A tryptophan carried on a helix stands out in the site studied here on a heme-binding protein from Actinomycetota. The site also includes a second tryptophan on a strand, a series of aliphatic side chains and several acidic residues. The binder was a 68-residue minibinder that met this surface mainly through its first two helices.

Target sequence: MEIDLALALDMVEAAKRKAVEIGVPMSIAVLDAGANLLAFNRMDGAELAGPNLAVDKAYTSVTNRIATGELRERIAPDGDLPGMNANGSGRYIAFAGGIPCWDGDSVVGAIGVSGGSWDDDQVCALAAIDVFSKACN

Starting binder sequence: QKKKASDKFLRSIARQAVFMSERSGGNPAKDKPAEFAARIVFENAADVEETLAKMTPKQREVLLLYRR

This is the structural model for those sequences.
Amino acid sequence: MEIDLALALDMVEAAKRKAVEIGVPMSIAVLDAGANLLAFNRMDGAELAGPNLAVDKAYTSVTNRIATGELRERIAPDGDLPGMNANGSGRYIAFAGGIPCWDGDSVVGAIGVSGGSWDDDQVCALAAIDVFSKACN
Amino acid sequence: QKKKASDKFLRSIARQAVFMSERSGGNPAKDKPAEFAARIVFENAADVEETLAKMTPKQREVLLLYRR
């Protein structure tokens, strides 16, 4: 499948609801399979770095077909991809909040969330993934 | 009615459950994000036992902590 605007907006809304629930204002981005921005929201009071990080987390996930939290361990000094985060003109993000959207063997897009702790960003990103999974099934 | 998600999707989310569980030290009382990831796997698996058989031993261990 392809993520259309309606689904991207539903994914953003789910992440926002989770952010409200945990009390952390977020920036939230959904990209399509070509890494084109489909939907973006910055919640009131979200961190200034958040918008760029949310987009770059989704970008990292869709282009590398991997969740950004998984990359941290791999680019660590004892990991198997040290220095990878310097590639891609510095856009690659290696901390939690980016998750690819798998449909079959294809990554059809990605969610990116930024504004809180690693766990906060990840749980909000998972809320968007929950919406995506229901649309695919 | 069965829910059906791809193996790639389910394995991707199972890896998130492991990642988040490892950050919390494997303590279920502190693992709310890992629990959420595990729930997504179980809700989207057409056959939970077949899905678990395809996971790594670590992924199965973590998912089973949150099977509820």
């Amino acid at each position: 499948m392809e993520i259309d605007l309606a689904l991207a907006l539903d994914m953003v809304e789910a992440a926002k609801r989770k952010a409200v629930e945990i009390g952390v204002p977020m920036s939230i981005a959904v990209l399509d399979a070509g890494a084109n921005l489909l939907a973006f929201n910055r919640m009131d009071g979200a961190e200034l770095a958040g918008p760029n990080l949310a987009v770059d987390k989704a970008y990292t996930s869709v282009t590398n077909r991997i969740a950004t939290g998984e990359l941290r361990e791999r680019i660590a000094p004892d990991g198997d991809l040290p220095g990878m985060n310097a590639n891609g003109s510095g856009r690659y993000i290696a901390f939690a909040g980016g998750i690819p959207c798998w449909d079959g063997d294809s990554v059809v897009g990605a969610i990116g969330v930024s504004g809180g702790s690693w766990d906060d960003d990840q749980v909000c990103a998972l809320a968007a993934i929950d919406v995506f999974s229901k649309a695919c099934n | 009615q069965k829910k059906k998600a791809s193996d790639k999707f389910l394995r991707s989310i199972a890896r998130q459950a492991v990642f988040m569980s490892e950050r919390s030290g494997g303590n279920p009382a502190k693992d709310k994000p890992a629990e959420f990831a595990a729930r997504i796997v179980f809700e989207n698996a057409a056959d939970v036992e077949e899905t678990l058989a395809k996971m790594t031993p670590k992924q199965r261990e973590v998912l089973l902590l949150y099977r509820r």

All structures and outcomes below were computed with a structural model, and although plausible, none was verified by experiment.

## Trial 1

The pair p.Ile13Gly/p.Met20His was predicted to diminish binding greatly relative to the starting design, which was retained. On the binder's first helix, Ile13 had grazed target Ile99 and Ile129, while Met20 had rested against target Gln122. The variant could not be placed reliably on the target. Glycine may have destabilized the helix, or the rigid histidine ring may have fitted poorly.

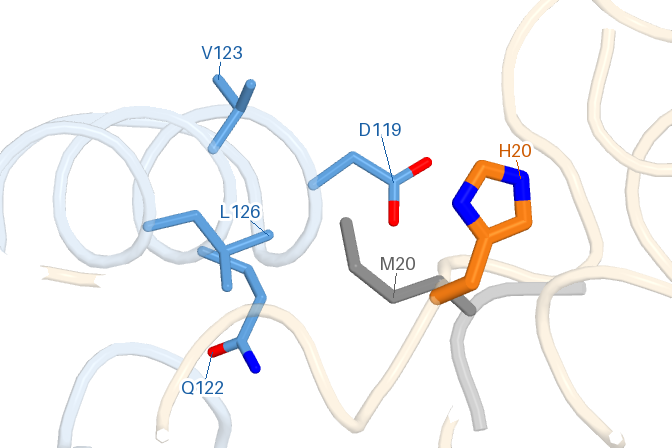
The p.Met20His mutation, with the variant overlaid on the earlier pose, showing the old side chain in gray, the new one in orange and target Asp119, Gln122, Val123 and Leu126 in blue. Only one of the repeated predictions is pictured each time, with dashes for its possible hydrogen bonds; the text counts only contacts that most of the models share.

## Trial 2

With p.Phe9Ser/p.Gln16Leu, the modelled interaction was essentially unchanged, and the pair was not kept. Binder Phe9 had lain against target Trp102, Ile129, Phe132 and Ser133, whereas serine reached only Trp102. Leucine at position 16 gave up hydrogen bonds to target Glu70 and Gln122 but packed against both, as well as Ala67 and Ile99. A nonpolar gain at one position may have offset a loss at the other.

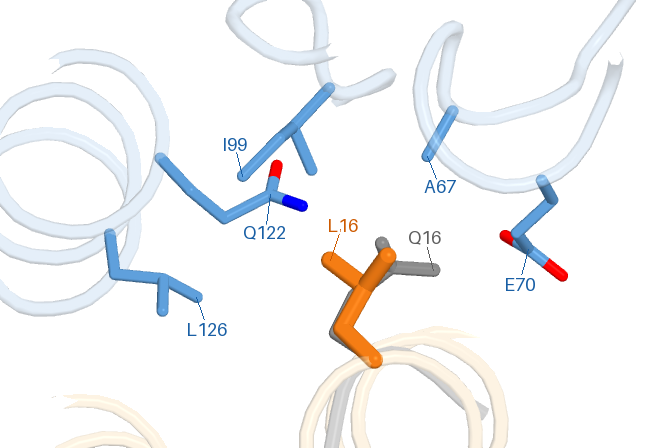
The p.Gln16Leu mutation beside target Ala67, Glu70, Ile99 and Gln122.

## Trial 3

The mutation p.Phe19Ile was computed to be favorable and was carried forward. Phenylalanine had contacted target Gly69 and the helical tryptophan, Trp118; isoleucine kept Trp118 and met Glu70 instead of Gly69. Nearby, binder Gln16 lost its hydrogen bond to target Glu70 but gained contact with Ala67 and Ile99. The smaller side chain perhaps let the first helix settle onto that nonpolar patch.

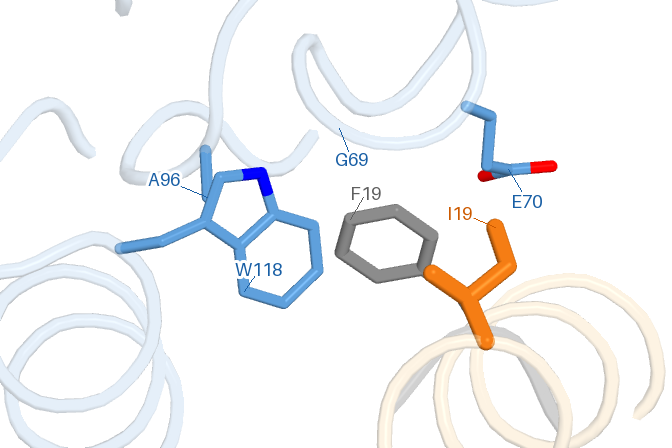
The p.Phe19Ile mutation with target Gly69, Glu70, Ala96 and Trp118.

## Trial 4

Together, p.Gln16Leu/p.Met20Gly were predicted to boost binding, and the variant became the best design so far. Leucine preserved the contacts with target Ala67, Glu70 and Ile99, without glutamine's hydrogen bond to Gln122. Methionine had touched target Trp118, Gln122 and Leu126, while glycine only brushed Trp118. On the binder's second helix, Pro33 now reached target Gln122 and Ala37 reached target Leu126. Removing bulk may have allowed a closer approach, although neither mutation was isolated.

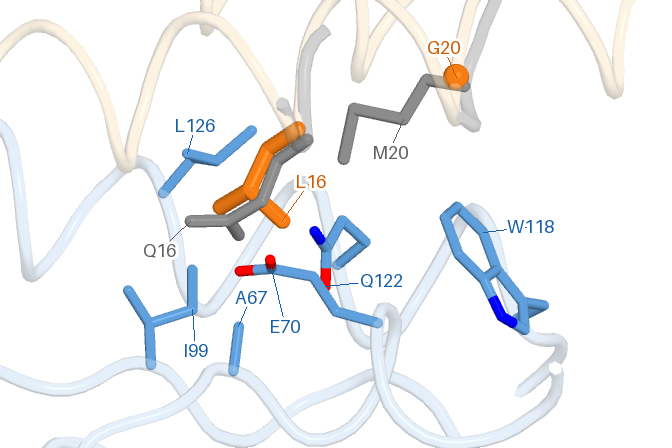
The p.Gln16Leu/p.Met20Gly pair among target Ala67, Glu70, Ile99, Trp118, Gln122 and Leu126.

## Trial 5

The variant p.Gln1Met/p.Ile19Phe was inferior by the score and was dropped. Binder position 1 made no lasting target contact with either side chain. Phenylalanine at 19 returned to target Gly69 and Trp118 and lost Glu70. Because this reversed trial 3, position 19 was the likelier cause.

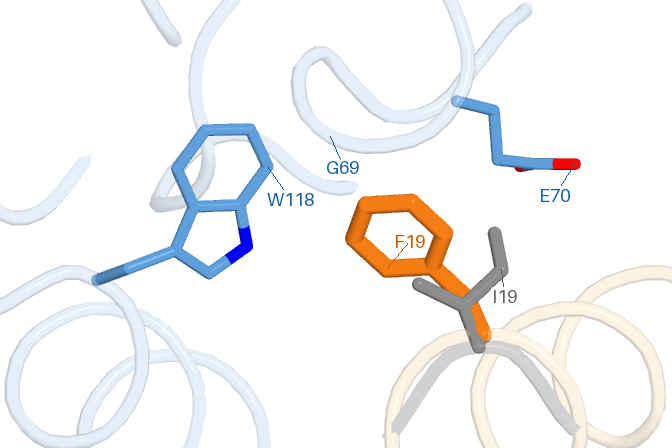
The p.Ile19Phe mutation next to target Gly69, Glu70 and Trp118.

## Trial 6

After p.Phe9Trp/p.Gly20Tyr, the modelled interaction became much weaker, and neither mutation was retained. Binder Phe9 had occupied the patch around target Trp102 and Ile129, and binder Gly20 had sat just within reach of target Trp118. No dependable arrangement of the complex emerged. Both mutations added bulk, so crowding at either position was plausible.

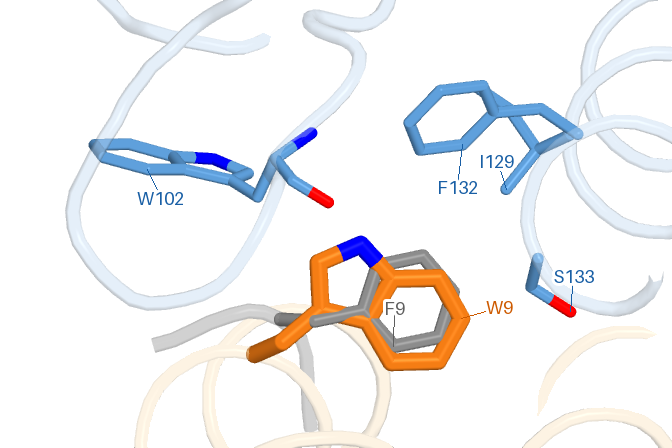
The p.Phe9Trp mutation with target Trp102, Ile129, Phe132 and Ser133.

## Trial 7

Introducing p.Gln1Leu left predicted binding about the same, and the best design so far stood. Neither residue at the binder's amino terminus engaged the target consistently, so the added hydrophobic surface apparently had no partner. A new contact between binder Pro33 and target Trp118 brought no evident benefit.

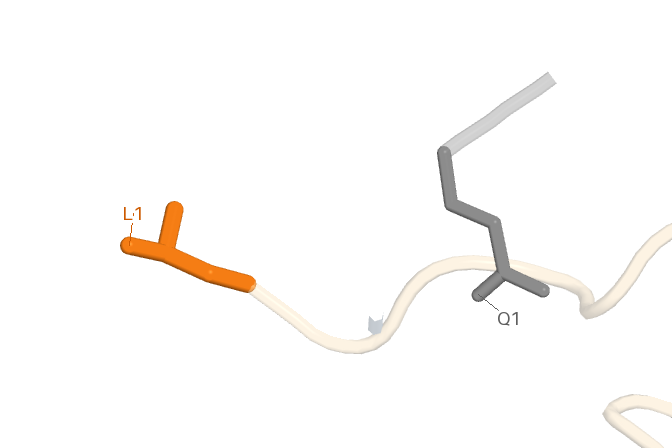
The p.Gln1Leu mutation, with the old binder overlaid on the new pose and no target residue near enough to draw.

## Trial 8

The mutation p.Ile40Tyr was computed to be strongly unfavorable and was discarded. From the second helix, isoleucine had rested on target Leu126 and Asp130. Tyrosine instead met Ile129 and Ser133, forming a hydrogen bond with the latter. Among other shifts, binder Leu16 lost target Ile99 and binder Ala37 lost target Leu126. The long ring seemed to displace both helices, at a cost that new hydrogen bonding did not repay.

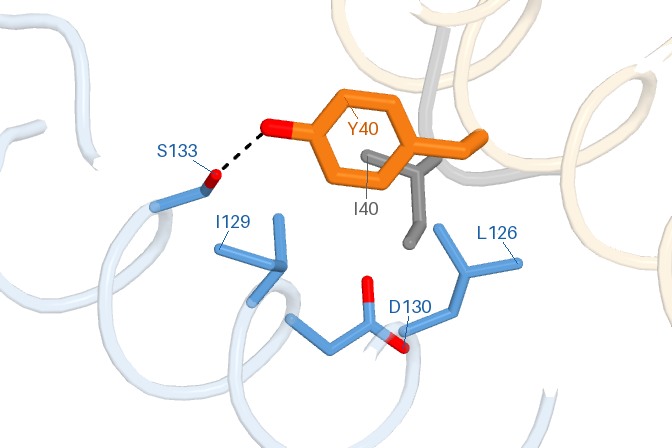
The p.Ile40Tyr mutation against target Leu126, Ile129, Asp130 and Ser133.

## Trial 9

Combining p.Phe9Ile/p.Ile40Arg was predicted to diminish binding sharply, so the best design so far was kept. The variant had no trustworthy placement from which to read contacts. Isoleucine removed the aromatic ring beside target Trp102, and arginine introduced a long, charged side chain where the binder had covered target Leu126. Either could have been responsible, despite the possible attraction between arginine and target Asp130.

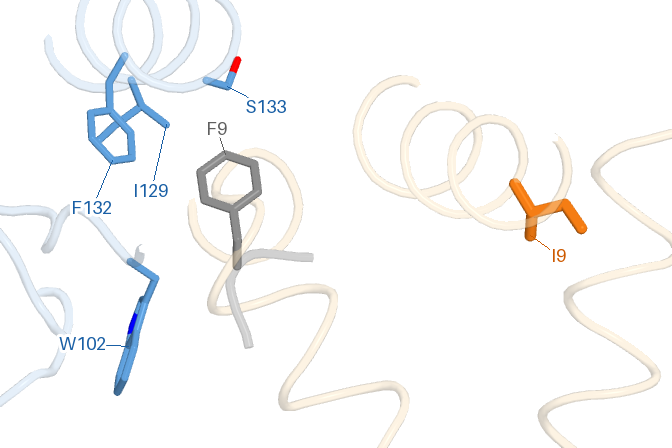
The p.Phe9Ile mutation, with the variant overlaid on the earlier pose, near target Trp102, Ile129, Phe132 and Ser133.

## Trial 10

With p.Leu16Met/p.Arg23Asp, the modelled interaction weakened, and the pair was set aside. Methionine kept leucine's contacts with target Ala67 and Ile99 but lost Glu70. Binder Arg23 had lain against target Trp118 and formed a salt bridge with Asp119; aspartate abandoned both and paired with target Arg72. The new salt bridge may have been a poor exchange, although methionine could also have contributed.

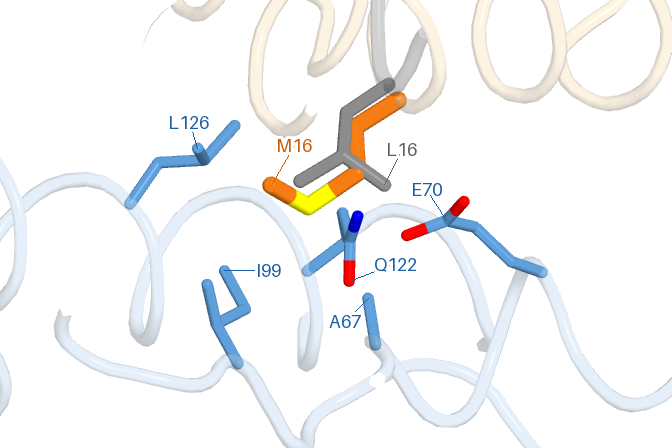
The p.Leu16Met mutation near target Ala67, Glu70 and Ile99.

## Trial 11

The pair p.Lys8Phe/p.Arg23Ile proved inferior by the score and was not adopted. Phenylalanine, like lysine, contacted target Trp102 and Asp105, and it removed a positive charge near target Arg65. Isoleucine retained target Trp118 but could not form the salt bridge with Asp119. Any relief of repulsion was apparently outweighed, perhaps by placing hydrophobic residues beside the two target aspartates.

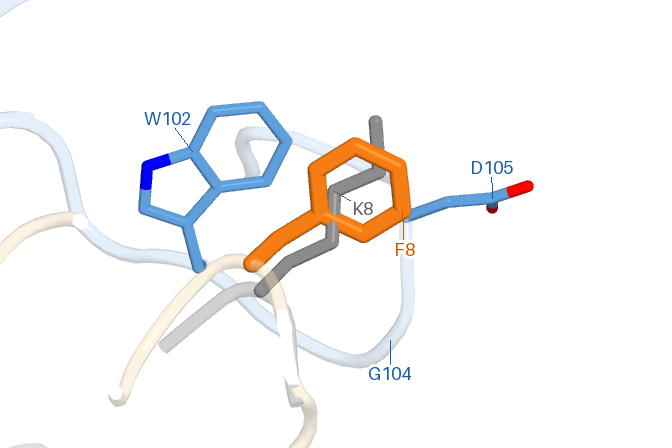
The p.Lys8Phe mutation beside target Trp102, Gly104 and Asp105.

## Trial 12

The variant p.Phe9Thr/p.Asp31Ser was computed to be unfavorable and went no further. Threonine replaced the broad packing of binder Phe9 with a hydrogen bond to the backbone of target Trp102. Binder Asn44 also lost its hydrogen bond to target Ser133. Position 31, in a binder loop, had no persistent target contact before or after, so the contacts pointed toward position 9.

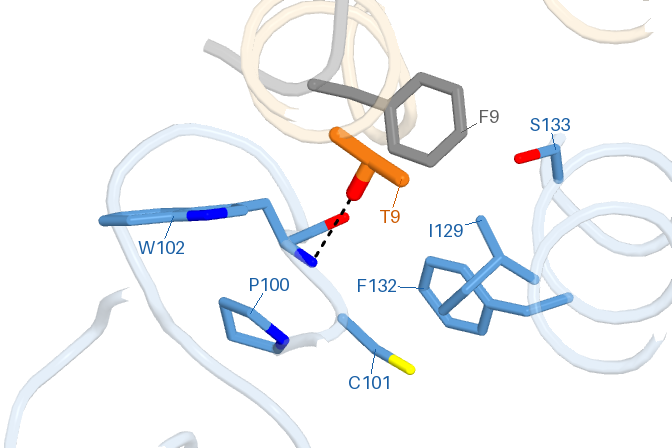
The p.Phe9Thr mutation with target Trp102, Ile129, Phe132 and Ser133.

## Trial 13

Under p.Ser21Phe/p.Phe36Leu, the modelled interaction grew stronger, and both mutations were carried forward. Neither residue at position 21 engaged the target steadily. Leucine at 36 kept target Val123, Leu126 and Ala127 while releasing Asp130, and binder Pro33 gained target Val123. Leucine may have matched this aliphatic patch better than a ring did, but an indirect effect of binder Phe21 could not be excluded.

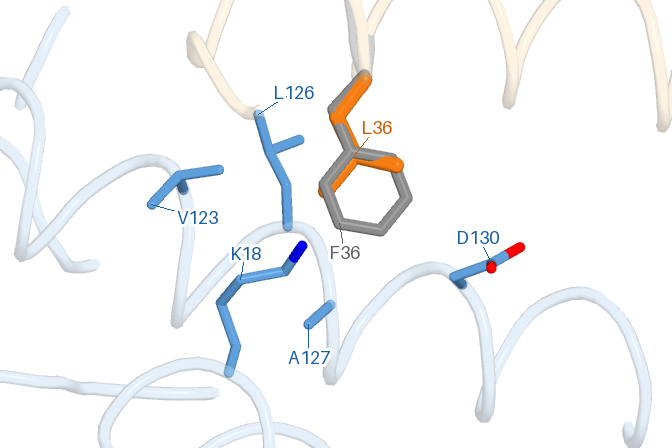
The p.Phe36Leu mutation against target Val123, Leu126, Ala127 and Asp130.

## Trial 14

The mutation p.Leu16His was predicted to diminish binding severely, and leucine was retained. Histidine touched target Glu70 and formed a hydrogen bond with Gln122, but lost Ala67 and Ile99. This suggested that covering the nonpolar pair mattered more than supplying a hydrogen bond.

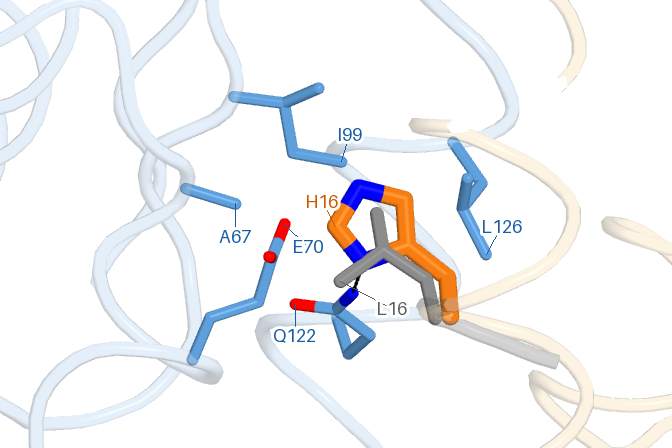
The p.Leu16His mutation among target Ala67, Glu70, Ile99 and Gln122.

## Trial 15

On its own, p.Asp31Ser was superior by the score and entered the best design so far. The loop residue still lacked a stable target contact, although neighboring binder Lys32 now reached target Val123. The contacts offered little explanation; a change in loop shape or reduced negative charge near an acidic surface was possible. The result further implicated threonine in trial 12.

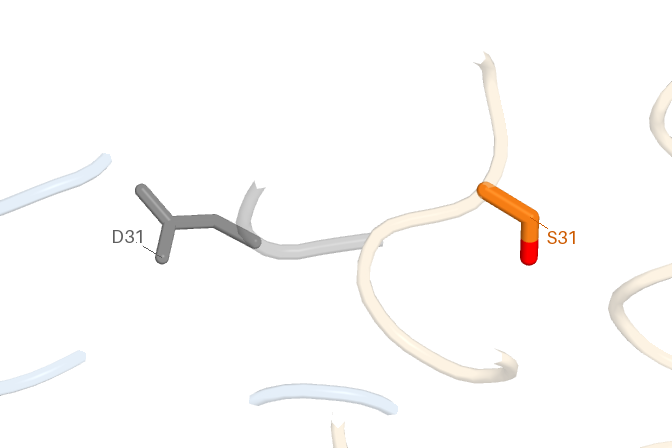
The p.Asp31Ser mutation, with the old binder overlaid on the new pose and no target residue within drawing range.

## Trial 16

The combination p.Lys4Met/p.Arg23Gln was computed to be roughly neutral and was not kept. Both residues at position 4 only skimmed target Asn137. Glutamine at 23 stayed against target Trp118, losing the salt bridge with Asp119 but also the repulsion from Arg72. These electrostatic changes may have cancelled.

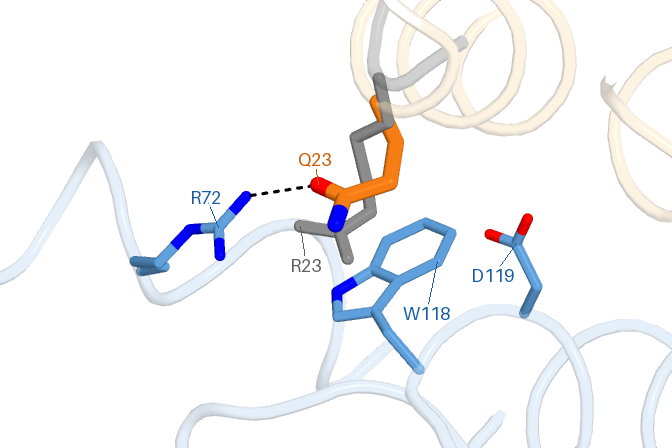
The p.Arg23Gln mutation with target Arg72, Trp118 and Asp119.

## Trial 17

With p.Leu16Gln/p.Gly20Ile, the modelled interaction became far weaker, and the pair was rejected. Glutamine kept leucine's partners and added a hydrogen bond to target Gln122. Isoleucine pressed against target Trp118 and Gln122, where glycine had left room. Binder Arg23 lost its salt bridge with target Asp119, and binder Lys32 and Leu36 lost target Val123. The branched side chain may have wedged the surfaces apart, though it was not tested alone.

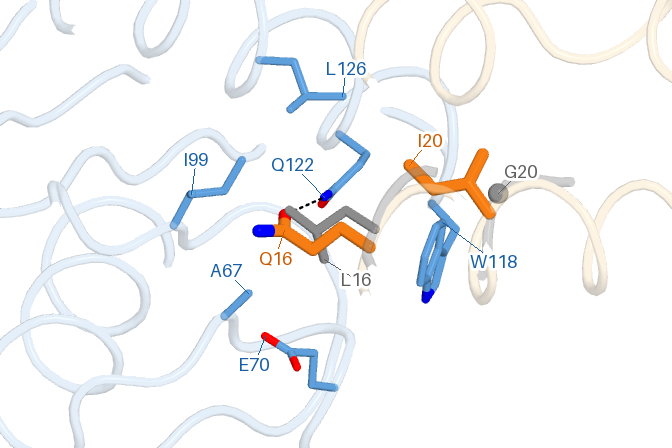
The p.Leu16Gln/p.Gly20Ile pair beside target Ala67, Glu70, Ile99, Trp118 and Gln122.

## Trial 18

The pair p.Arg23Tyr/p.Ala37Met was markedly inferior by the score and was not retained. Tyrosine contacted target Trp118 and formed a hydrogen bond with Arg72, but forfeited the Asp119 salt bridge. Methionine touched target Leu126, as alanine had. Binder Leu16 lost target Ile99 and binder Phe9 lost target Ser133, as in trial 8, suggesting that added bulk had again shifted the binder.

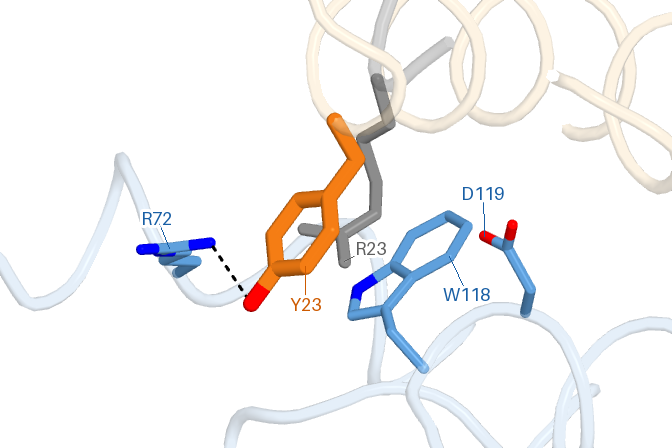
The p.Arg23Tyr mutation near target Arg72, Trp118 and Asp119.

## The resulting design

The best design overall came from trial 15 and carried p.Gln16Leu/p.Phe19Ile/p.Met20Gly/p.Ser21Phe/p.Asp31Ser/p.Phe36Leu. It was far superior to the starting design by the score, and its interface was predicted with confidence.

Final binder sequence: QKKKASDKFLRSIARLAVIGFERSGGNPAKSKPAELAARIVFENAADVEETLAKMTPKQREVLLLYRR

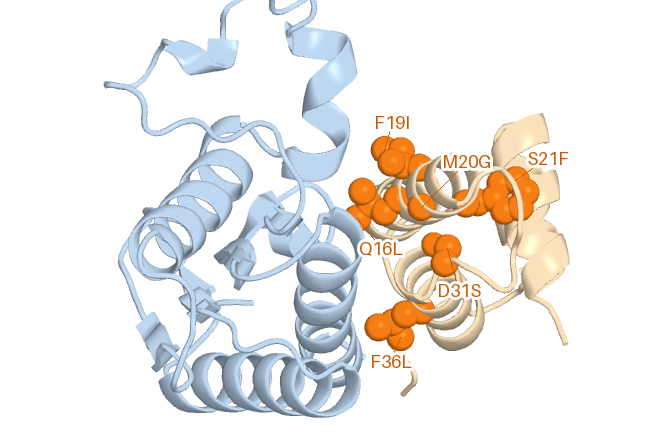
The whole final complex, with the target in pale blue, the binder in pale orange and side chains that differ from the start as orange spheres.

## What the predictions favored

On the binder's first helix, the predictions favored leucine at 16 over target Ala67 and Ile99, isoleucine at 19 against target Trp118, and glycine at 20, although position 20 was never varied alone. Phenylalanine at 9 covered target Trp102 and Ile129; variants replacing it fared worse, except for serine paired with leucine at 16. Arginine at 23 linked target Trp118 and Asp119, and glutamine appeared to be tolerated there.

On the second helix, the favored surface was compact and nonpolar, with binder Pro33, Leu36, Ala37 and Ile40 covering the region around target Val123 and Leu126. Untested polar contacts bordered this core: salt bridges from binder Arg15 and Arg39 to target Glu70 and Asp130, respectively, and hydrogen bonds from binder Ser6 to target Gly104 and from binder Asn44 to target Ser133 and Asn137. In the binder loop, serine was preferred to aspartate at 31.

The clearest things to avoid were histidine at 16 and tyrosine at 40, followed, on evidence from paired mutations, by added bulk at 20 or 37. Overall, the predictions favored closely fitting nonpolar side chains of modest size over extra hydrogen bonds gained at the expense of that fit.